Student: The target is the bacterial competence protein CoiA: MPLRAHIEDKEIVSIDLNDEEWSALKARLKAKEIVLTLPCCGQEGFLRTSNRGLKHFVHLKSANPCDWKPESAEHLKAKVAIMEACREQGWDAIPEFSEADWRADVLAVQGGKRIAFEVQWSRQTYEETRLRQERYKASNVRGCWFFRIAPKE

The starting minibinder is: MTLEEMEEHARIAAKVGRRTGLKWLVTVYDNDRVDIVIPSLKGNTVTALVKRLDLETGEEEEIILNFELN

Predicted complex (target, then binder):
């Protein structure tokens, strides 16, 4: 459920569009006046609004396998929450940021500082976390990891 | 990482907790230090337990932050 897409090399972040802008964009796509592509695979995408009003993009149903894994609505909600919290603190927040050798669920930028935010469910091992963090450190990026604390039964 | 930066991370963590309705453990890596931040929000008041670990020396310290969300 990407939050970022491209129209002719111009980057669009779904949650940055108000309802009028979102509706207008959807109409232009339906009329085939523009083509929207997803940065993870370069394939064509569509606009969707979730049941709770969350604006996001989706892949065409017949697209080739994408490197991005399917993500839960909970993961998407957490990414949006991080972006909004960072922006309220004065950071530029970029969803689904990618470089050649590292990526982040959200990259926050303020002045010369860069923070890579990751949402991690209980399935990633310590070794996997360490390896990804080493790449952030090598790129002078601060790593910030959100681990869910399960409710106690 | 300065106390001001630590509070900023704790503030972001608390806002994410509120917006998601979930409890989060947040780890922040800064050079050879790791800060483990556990925010608790009661009304608009944040209490955040921060555990600092120096990865080179193994030294640990604990810091408690208290602030209002705004």
């Amino acid at each position: 459920m990407p939050l970022r897409a491209h129209i002719e090399d111009k980057e669009i972040v779904s949650i940055d569009l108000n309802d009028e802008e979102w509706s207008a964009l959807k109409a232009r796509l339906k009329a085939k006046e523009i083509v929207l592509t997803l940065p993870c695979c370069g394939q064509e995408g569509f606009l969707r609004t979730s049941n709770r009003g969350l604006k996001h993009f989706v892949h065409l149903k017949s697209a080739n396998p994408c490197d991005w894994k399917p993500e839960s609505a909970e993961h998407l909600k957490a990414k949006v929450a991080i972006m909004e919290a960072c922006r309220e603190q004065g950071w530029d927040a970029i969803p689904e940021f990618s470089e050649a050798d590292w990526r982040a669920d959200v990259l926050a930028v303020q002045g010369g500082k860069r923070i890579a935010f990751e949402v991690q469910w209980s399935r990633q091992t310590y070794e996997e976390t360490r390896l990804r963090q080493e790449r952030y450190k090598a790129s002078n990026v601060r790593g910030c990891w959100f681990f869910r604390i399960a409710p106690k039964e | 990482m300065t106390l001001e930066e630590m509070e900023e991370h704790a503030r972001i963590a608390a806002k994410v907790g509120r917006r998601t309705g979930l409890k989060w453990l947040v780890t922040v890596y800064d050079n050879d230090r790791v800060d483990i931040v556990i925010p608790s929000l009661k009304g608009n008041t944040v209490t955040a337990l921060v555990k600092r670990l120096d990865l080179e020396t193994g030294e640990e310290e604990e810091i408690i932050l208290n602030f209002e969300l705004n």

Tutor: Every structure and outcome here comes from computational prediction, and none has been measured in the laboratory.

Student: How does a mutant with E8D and L22I fare?

Tutor: It ranks about level with the starting design, which remains the incumbent. In the binder's first helix, Glu8 hydrogen-bonds to the target's Trp91 and rests against it. The shorter Asp8 gives up the packing but keeps the bond and adds one to target Gln89. In the following loop, Ile22 retains leucine's contact with target Arg148 and also reaches Trp121. Both changes conserve the side chain's character, which may be why they matter little.

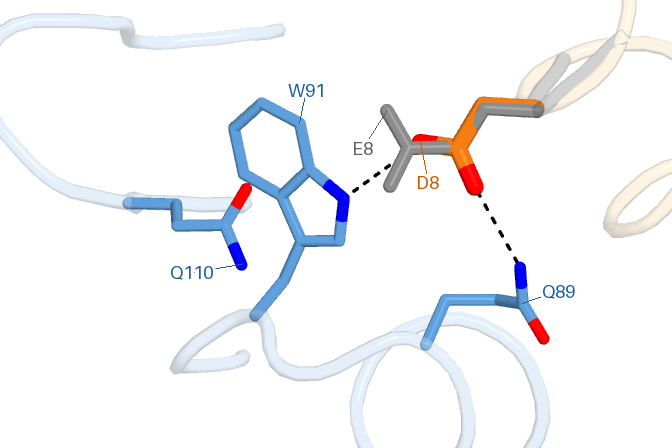
E8D beside target Gln89, Trp91 and Gln110, with the old side chain in gray, the new one in orange and target residues in blue. Here and below, any dashes link polar atoms that lie close in one sampled model; a bond that most other predictions lack is treated as absent in the text.

Student: What about K23S with R52K?

Tutor: That mutant comes out ahead in the prediction and becomes the incumbent. In the binder's loop, Lys23 pairs backbone to backbone with target Ile149, whereas Ser23 makes a backbone hydrogen bond to target Arg148. Binder position 52, in the third strand, has no lasting target contact either way.

The binder's Leu25 shifts from target Ile149 to Ala150, its Val28 gains target Cys144, and its Arg33 gains target Tyr126, while its helix loses some packing. Serine may let the loop and strands settle differently, though the two changes are not tested apart.

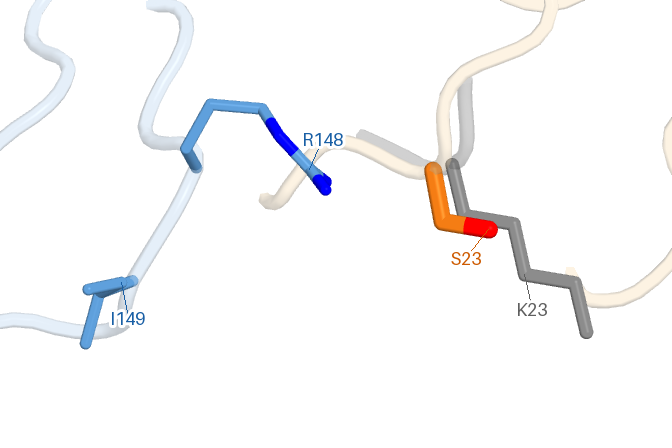
K23S with target Arg148 and Ile149.

Student: Building on that, what do W24F and N66D do?

Tutor: The ranking hardly moves, so neither is kept. The binder's loop residue Trp24 lies against target Ala78, Val119, Trp121, Phe146, Phe147 and Arg148. The smaller Phe24 retains only Phe146 and Arg148, while binder Thr20 picks up target Lys77. Position 66, in the binder's fourth strand, stays out of the interface. The contacts don't explain why so much lost packing costs so little.

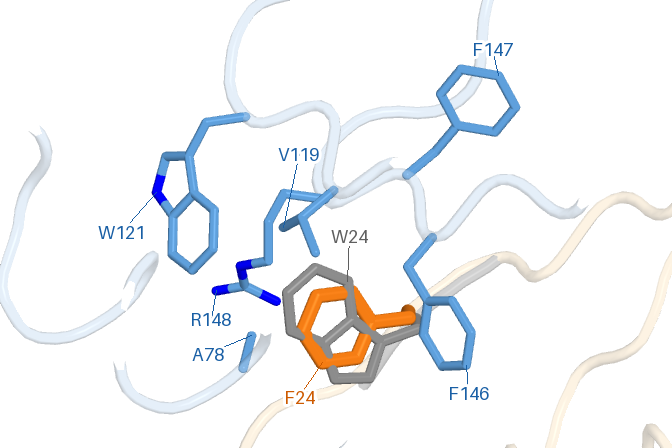
W24F among target Ala78, Val119, Trp121, Phe146, Phe147 and Arg148.

Student: And reversing two helix charges with E5K and E8K?

Tutor: It is roughly a tie, and the incumbent stays. Binder Glu5 forms salt bridges with target Lys113 and Arg142, while Lys5 finds no stable partner. Binder Lys8 leaves target Trp91 for Gln89, packing there and making a backbone hydrogen bond. Neither acidic side chain seems essential, perhaps because water competes for such surface interactions.

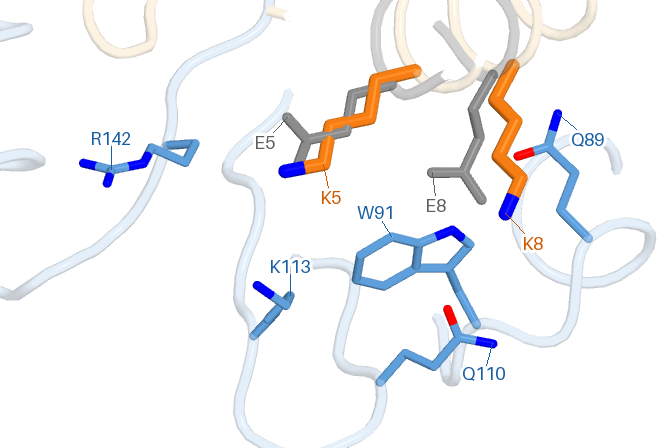
E8K and E5K with target Gln89, Trp91, Gln110, Lys113 and Arg142.

Student: What happens with V16W and V28W?

Tutor: The mutant ranks lower and is dropped. On the binder's helix, Val16 sits against target Ala81, Ile82 and Phe146. Trp16 keeps these and adds packing and a hydrogen bond at Ala78. On the binder's first strand, Val28 fits against target Arg142 and Cys144, but Trp28 only grazes that area. The binder's loop also loses contacts from Leu22 and Ser23. The big rings may push the surfaces out of alignment, but either one could be responsible.

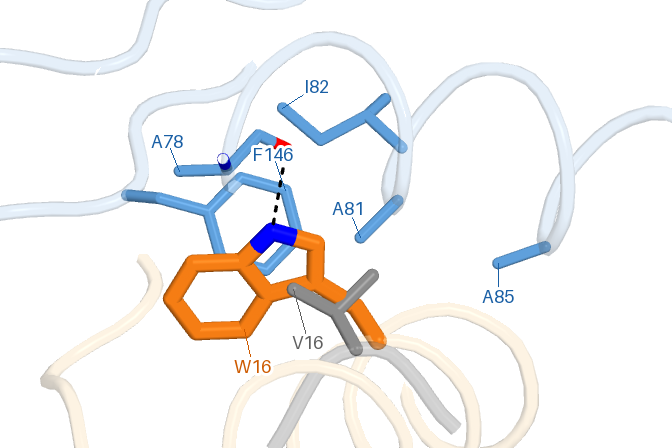
V16W with target Ala78, Ala81, Ile82, Ala85 and Phe146.

Student: How do R11S and K15I compare?

Tutor: They finish even with the incumbent and are not carried forward. Both are on the binder's helix. Arg11 leans on target Gln89, which the short Ser11 scarcely reaches. Binder Lys15 touches target Ala85 and forms a salt bridge with Glu88. Ile15 cannot make that bridge but lies against Ala85 and Gln89, so nonpolar contact may stand in for it.

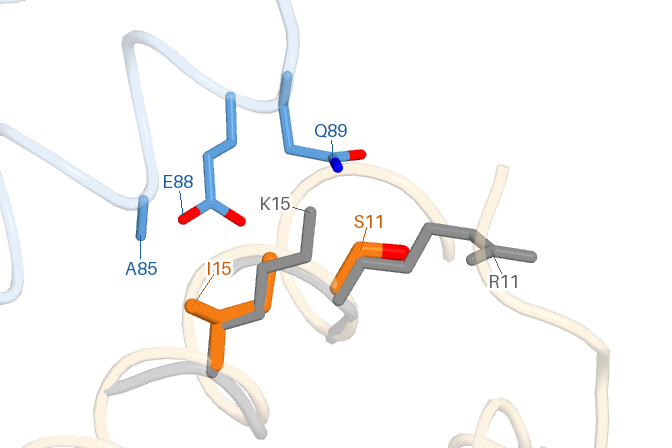
K15I and R11S with target Ala85, Glu88 and Gln89.

Student: What is the result for L22Q and D30R?

Tutor: This pair comes out behind, so the incumbent holds. The binder's Leu22 nestles against target Trp121 and Arg148, while the polar Gln22 only brushes Arg148. In another binder loop, Asp30 forms a salt bridge with target Arg142, and Arg30 instead puts a positive charge beside that arginine. Binder Ser23 also loses its hydrogen bond. Lost packing and charge repulsion are both plausible causes.

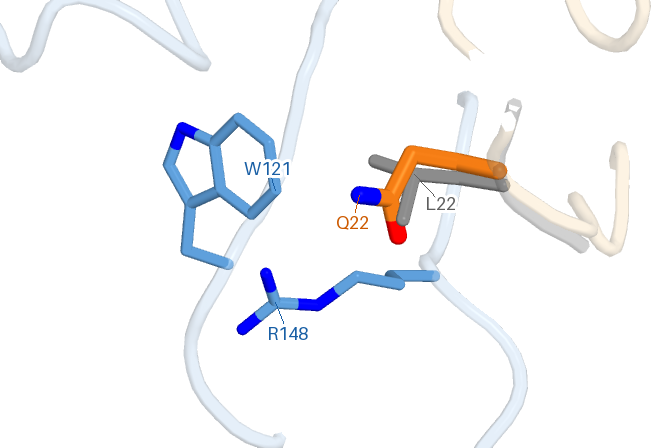
L22Q with target Trp121 and Arg148.

Student: Suppose E8K is paired with A13L?

Tutor: The prediction is about the same, and neither change stays. Binder Lys8 again trades target Trp91 for Gln89. Further along the helix, Ala13 has only glancing contact with target Phe146, and the larger Leu13 engages it no further. Binder Ile12 gains some packing while Arg11 and Arg19 lose some, which may even out.

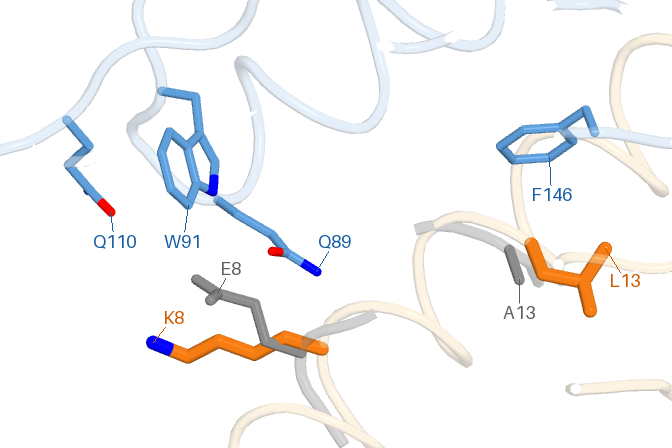
E8K and A13L with target Gln89, Trp91, Gln110 and Phe146.

Student: And W24F together with T45K?

Tutor: That mutant ranks alongside the incumbent without replacing it. Position 45, in the binder's third strand, makes no consistent target contact as threonine or lysine. Binder Phe24 again keeps only target Phe146 and Arg148, and binder Thr20 again meets target Lys77. Seeing this with a different companion change strengthens the inference that a smaller aromatic ring is enough.

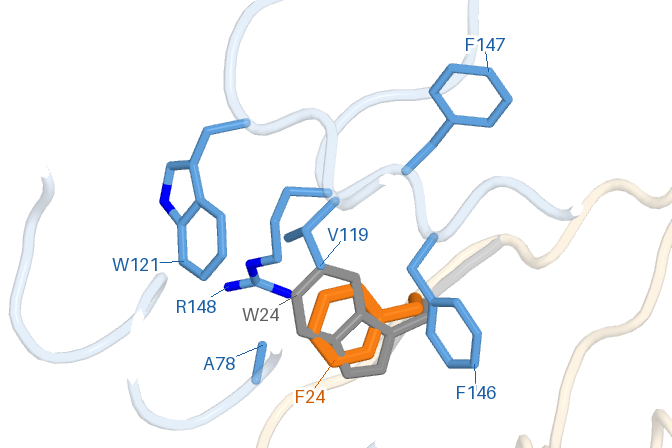
W24F shown against target Ala78, Val119, Trp121, Phe146, Phe147 and Arg148.

Student: What do W24Y and L25Q give?

Tutor: No clear difference, so the incumbent is unchanged. Binder Tyr24 covers target Phe146, Phe147 and Arg148, a smaller patch than tryptophan does. At the start of the binder's first strand, Gln25 loses leucine's packing against target Phe147 and Ala150 but hydrogen-bonds to Tyr126. Its backbone bond to target Phe147 survives, and binder Arg33 gains a salt bridge to target Glu153. The side chain at 25 may be free to vary while the strand pairing holds.

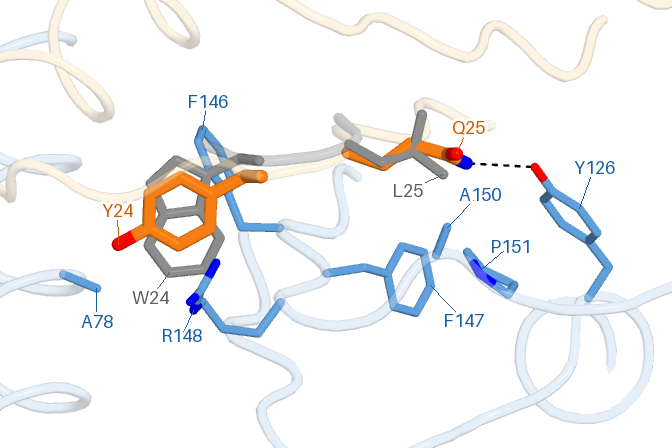
W24Y and L25Q with target Ala78, Tyr126, Phe146, Phe147, Arg148, Ala150 and Pro151.

Student: How about H9Y and P39E?

Tutor: This mutant ranks higher and takes over as the incumbent. On the binder's helix, His9 contacts target Ile115 and hydrogen-bonds to Arg142. Tyr9 does both and also presses against target Arg142 and Cys144, while binder Asp30 adds packing against that arginine. Position 39, in the binder's second strand, has no regular target contact before or after. Tyrosine's longer reach plausibly fills this site more fully, although an indirect effect of P39E cannot be excluded.

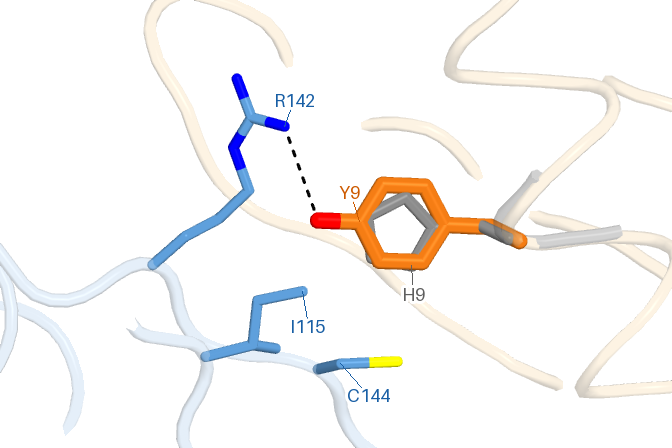
H9Y with target Ile115, Arg142 and Cys144.

Student: From there, what do Y9R and A13G do?

Tutor: They put the mutant behind in the prediction and are discarded. Binder Arg9 still touches target Ile115, but loses tyrosine's packing against Arg142 and Cys144 along with the hydrogen bond. Binder Gly13, like alanine, only skims target Phe146. Elsewhere, binder Arg19 loses its salt bridge to target Glu88. A flexible, positive side chain probably suits the site beside target Arg142 poorly, and glycine may also loosen the helix.

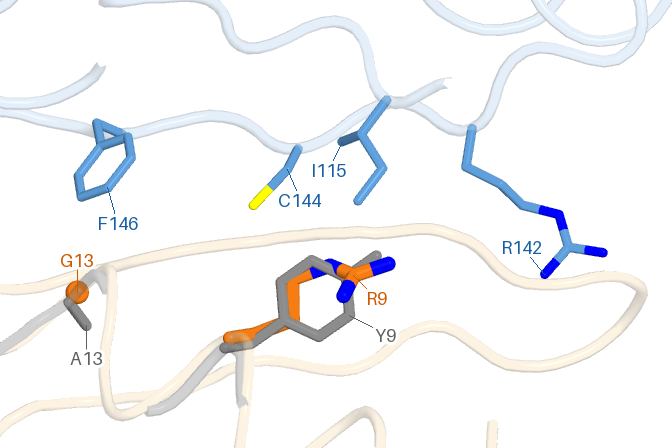
Y9R and A13G with target Ile115, Arg142, Cys144 and Phe146.

Student: Where does a mutant with E8L and R33V land?

Tutor: About even with the incumbent, which stays. Binder Leu8 loses glutamate's hydrogen bonds but lies against target Gln89 and Trp91. In the binder's second strand, Val33 gives up arginine's contact with target Tyr126 at no evident cost. Binder position 8 has now accepted acidic, basic and nonpolar replacements, suggesting that this part of the target is undemanding.

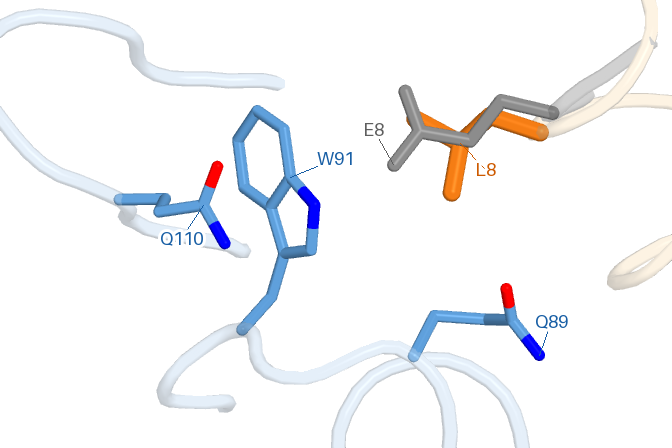
E8L with target Gln89, Trp91 and Gln110.

Student: What if Y9H and S23K restore two starting residues?

Tutor: The mutant ranks lower, so Tyr9 and Ser23 remain. Binder His9 has only faint contact with target Ile115, Arg142 and Cys144, where tyrosine sits snugly. Binder Lys23 loses the backbone hydrogen bond to target Arg148 and merely grazes Phe147. Because the binder still carries Glu39 and Lys52, this supports a contribution from Tyr9, Ser23 or both, without separating them.

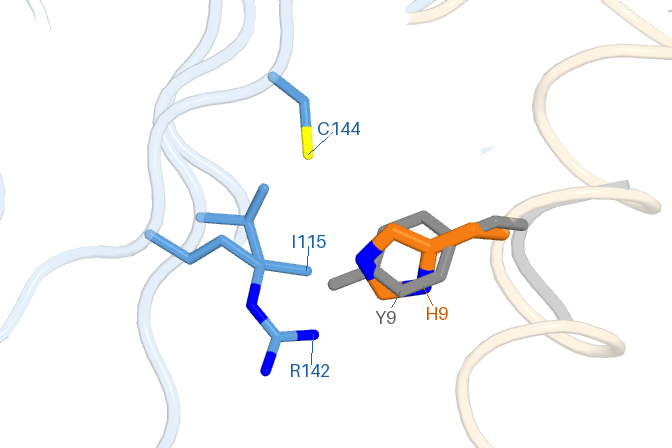
Y9H with target Ile115, Arg142 and Cys144.

Student: What follows from S23T and T27I?

Tutor: That mutant comes out far behind and is set aside. In the binder's first strand, Thr27 pairs backbone to backbone with target Trp145 and rests against Phe147. Ile27 loses both interactions and meets target Arg142 and Cys144 instead. In the loop, binder Thr23 loses serine's bond to target Arg148 and finds no lasting substitute. The added bulk may disturb the pairing between binder and target strands, though the size of the drop cannot be assigned to either change alone.

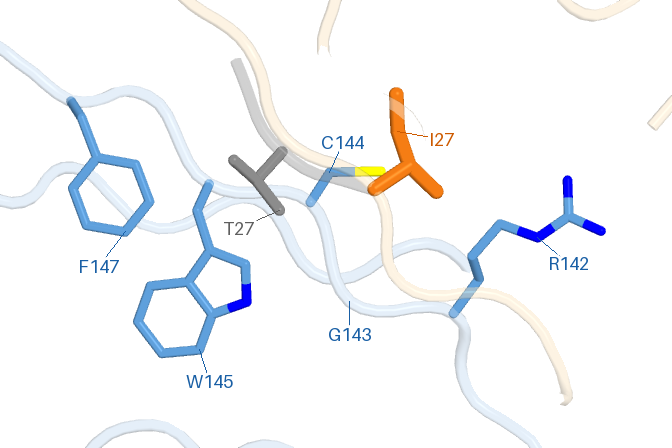
T27I with target Arg142, Gly143, Cys144, Trp145 and Phe147.

Student: And R19Y with T27L?

Tutor: It ranks lower, leaving the incumbent in place. On the binder's helix, Arg19 lies along target Ala81 and Glu84 and forms salt bridges with Glu84 and Glu88. The uncharged Tyr19 loses all this and just brushes target Lys77. Binder Leu27 touches target Cys144 but, like isoleucine, loses the Trp145 backbone bond and the Phe147 contact. That repeated loss suggests larger nonpolar residues fit poorly at 27, although each comes with another potentially costly change.

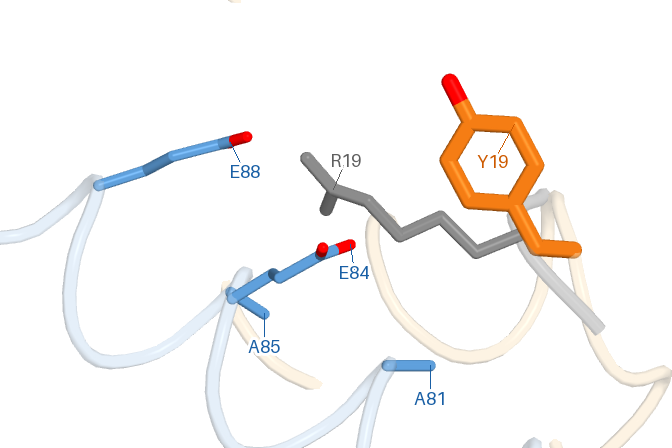
R19Y with target Ala81, Glu84, Ala85 and Glu88.

Student: How do L25M and N31G turn out?

Tutor: They leave the ranking essentially unchanged and are not adopted. Binder Met25 keeps the backbone bond to target Phe147 and the contact with Ala150, though it loses leucine's packing against Phe147. The binder's loop residue Asn31 hardly reaches target Lys137, so Gly31 has little to lose. As with glutamine at 25, the strand pairing persists.

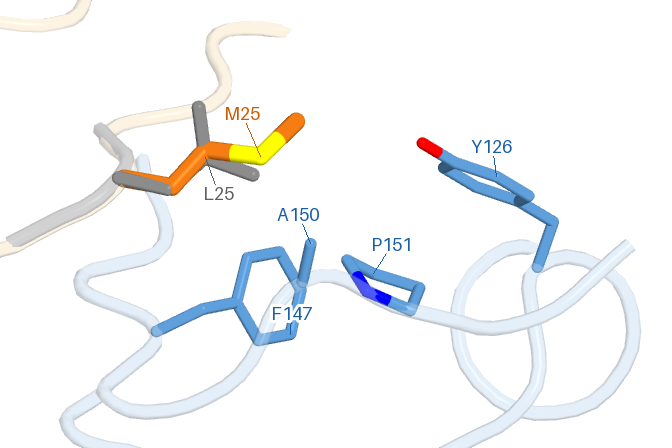
L25M with target Tyr126, Phe147, Ala150 and Pro151.

Student: Which design is best overall?

Tutor: The one carrying H9Y, K23S, P39E and R52K. It ranks higher than the start, and its interface is predicted with confidence. Its sequence is: MTLEEMEEYARIAAKVGRRTGLSWLVTVYDNDRVDIVIESLKGNTVTALVKKLDLETGEEEEIILNFELN

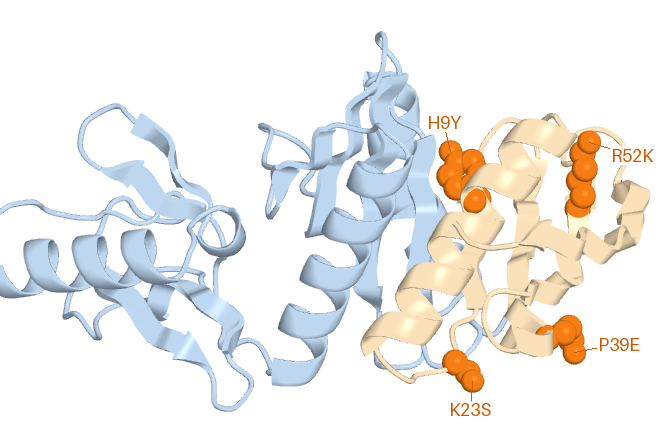
The final complex, with the target in pale blue, the binder in pale orange and side chains that differ from the start as orange spheres.

Student: So what does this target want from a binder?

Tutor: The predictions favor a binder strand paired with the target's strand, through backbone bonds from Leu25, Thr27 and Tyr29 to target Phe147, Trp145 and Gly143, respectively. Threonine appears preferred at 27, while 25 also accepts methionine or glutamine. In the preceding binder loop, they favor a nonpolar residue at 22, serine at 23 and an aromatic ring at 24, all near target Arg148.

On the binder's helix, they favor tyrosine at 9 against target Ile115, Arg142 and Cys144, a compact nonpolar residue at 16, and arginine at 19 facing target Glu84 and Glu88. An acidic residue at binder position 30 complements target Arg142. Binder positions 5, 8, 11 and 15 look more permissive.

The changes to avoid are those found in lower-ranking mutants: tryptophans at 16 and 28, isoleucine or leucine at 27, arginine at 9 or 30, glycine at 13, tyrosine at 19, glutamine at 22, and giving up Tyr9 or Ser23. Since the changes come in pairs, each single-position preference is an inference about predicted binding.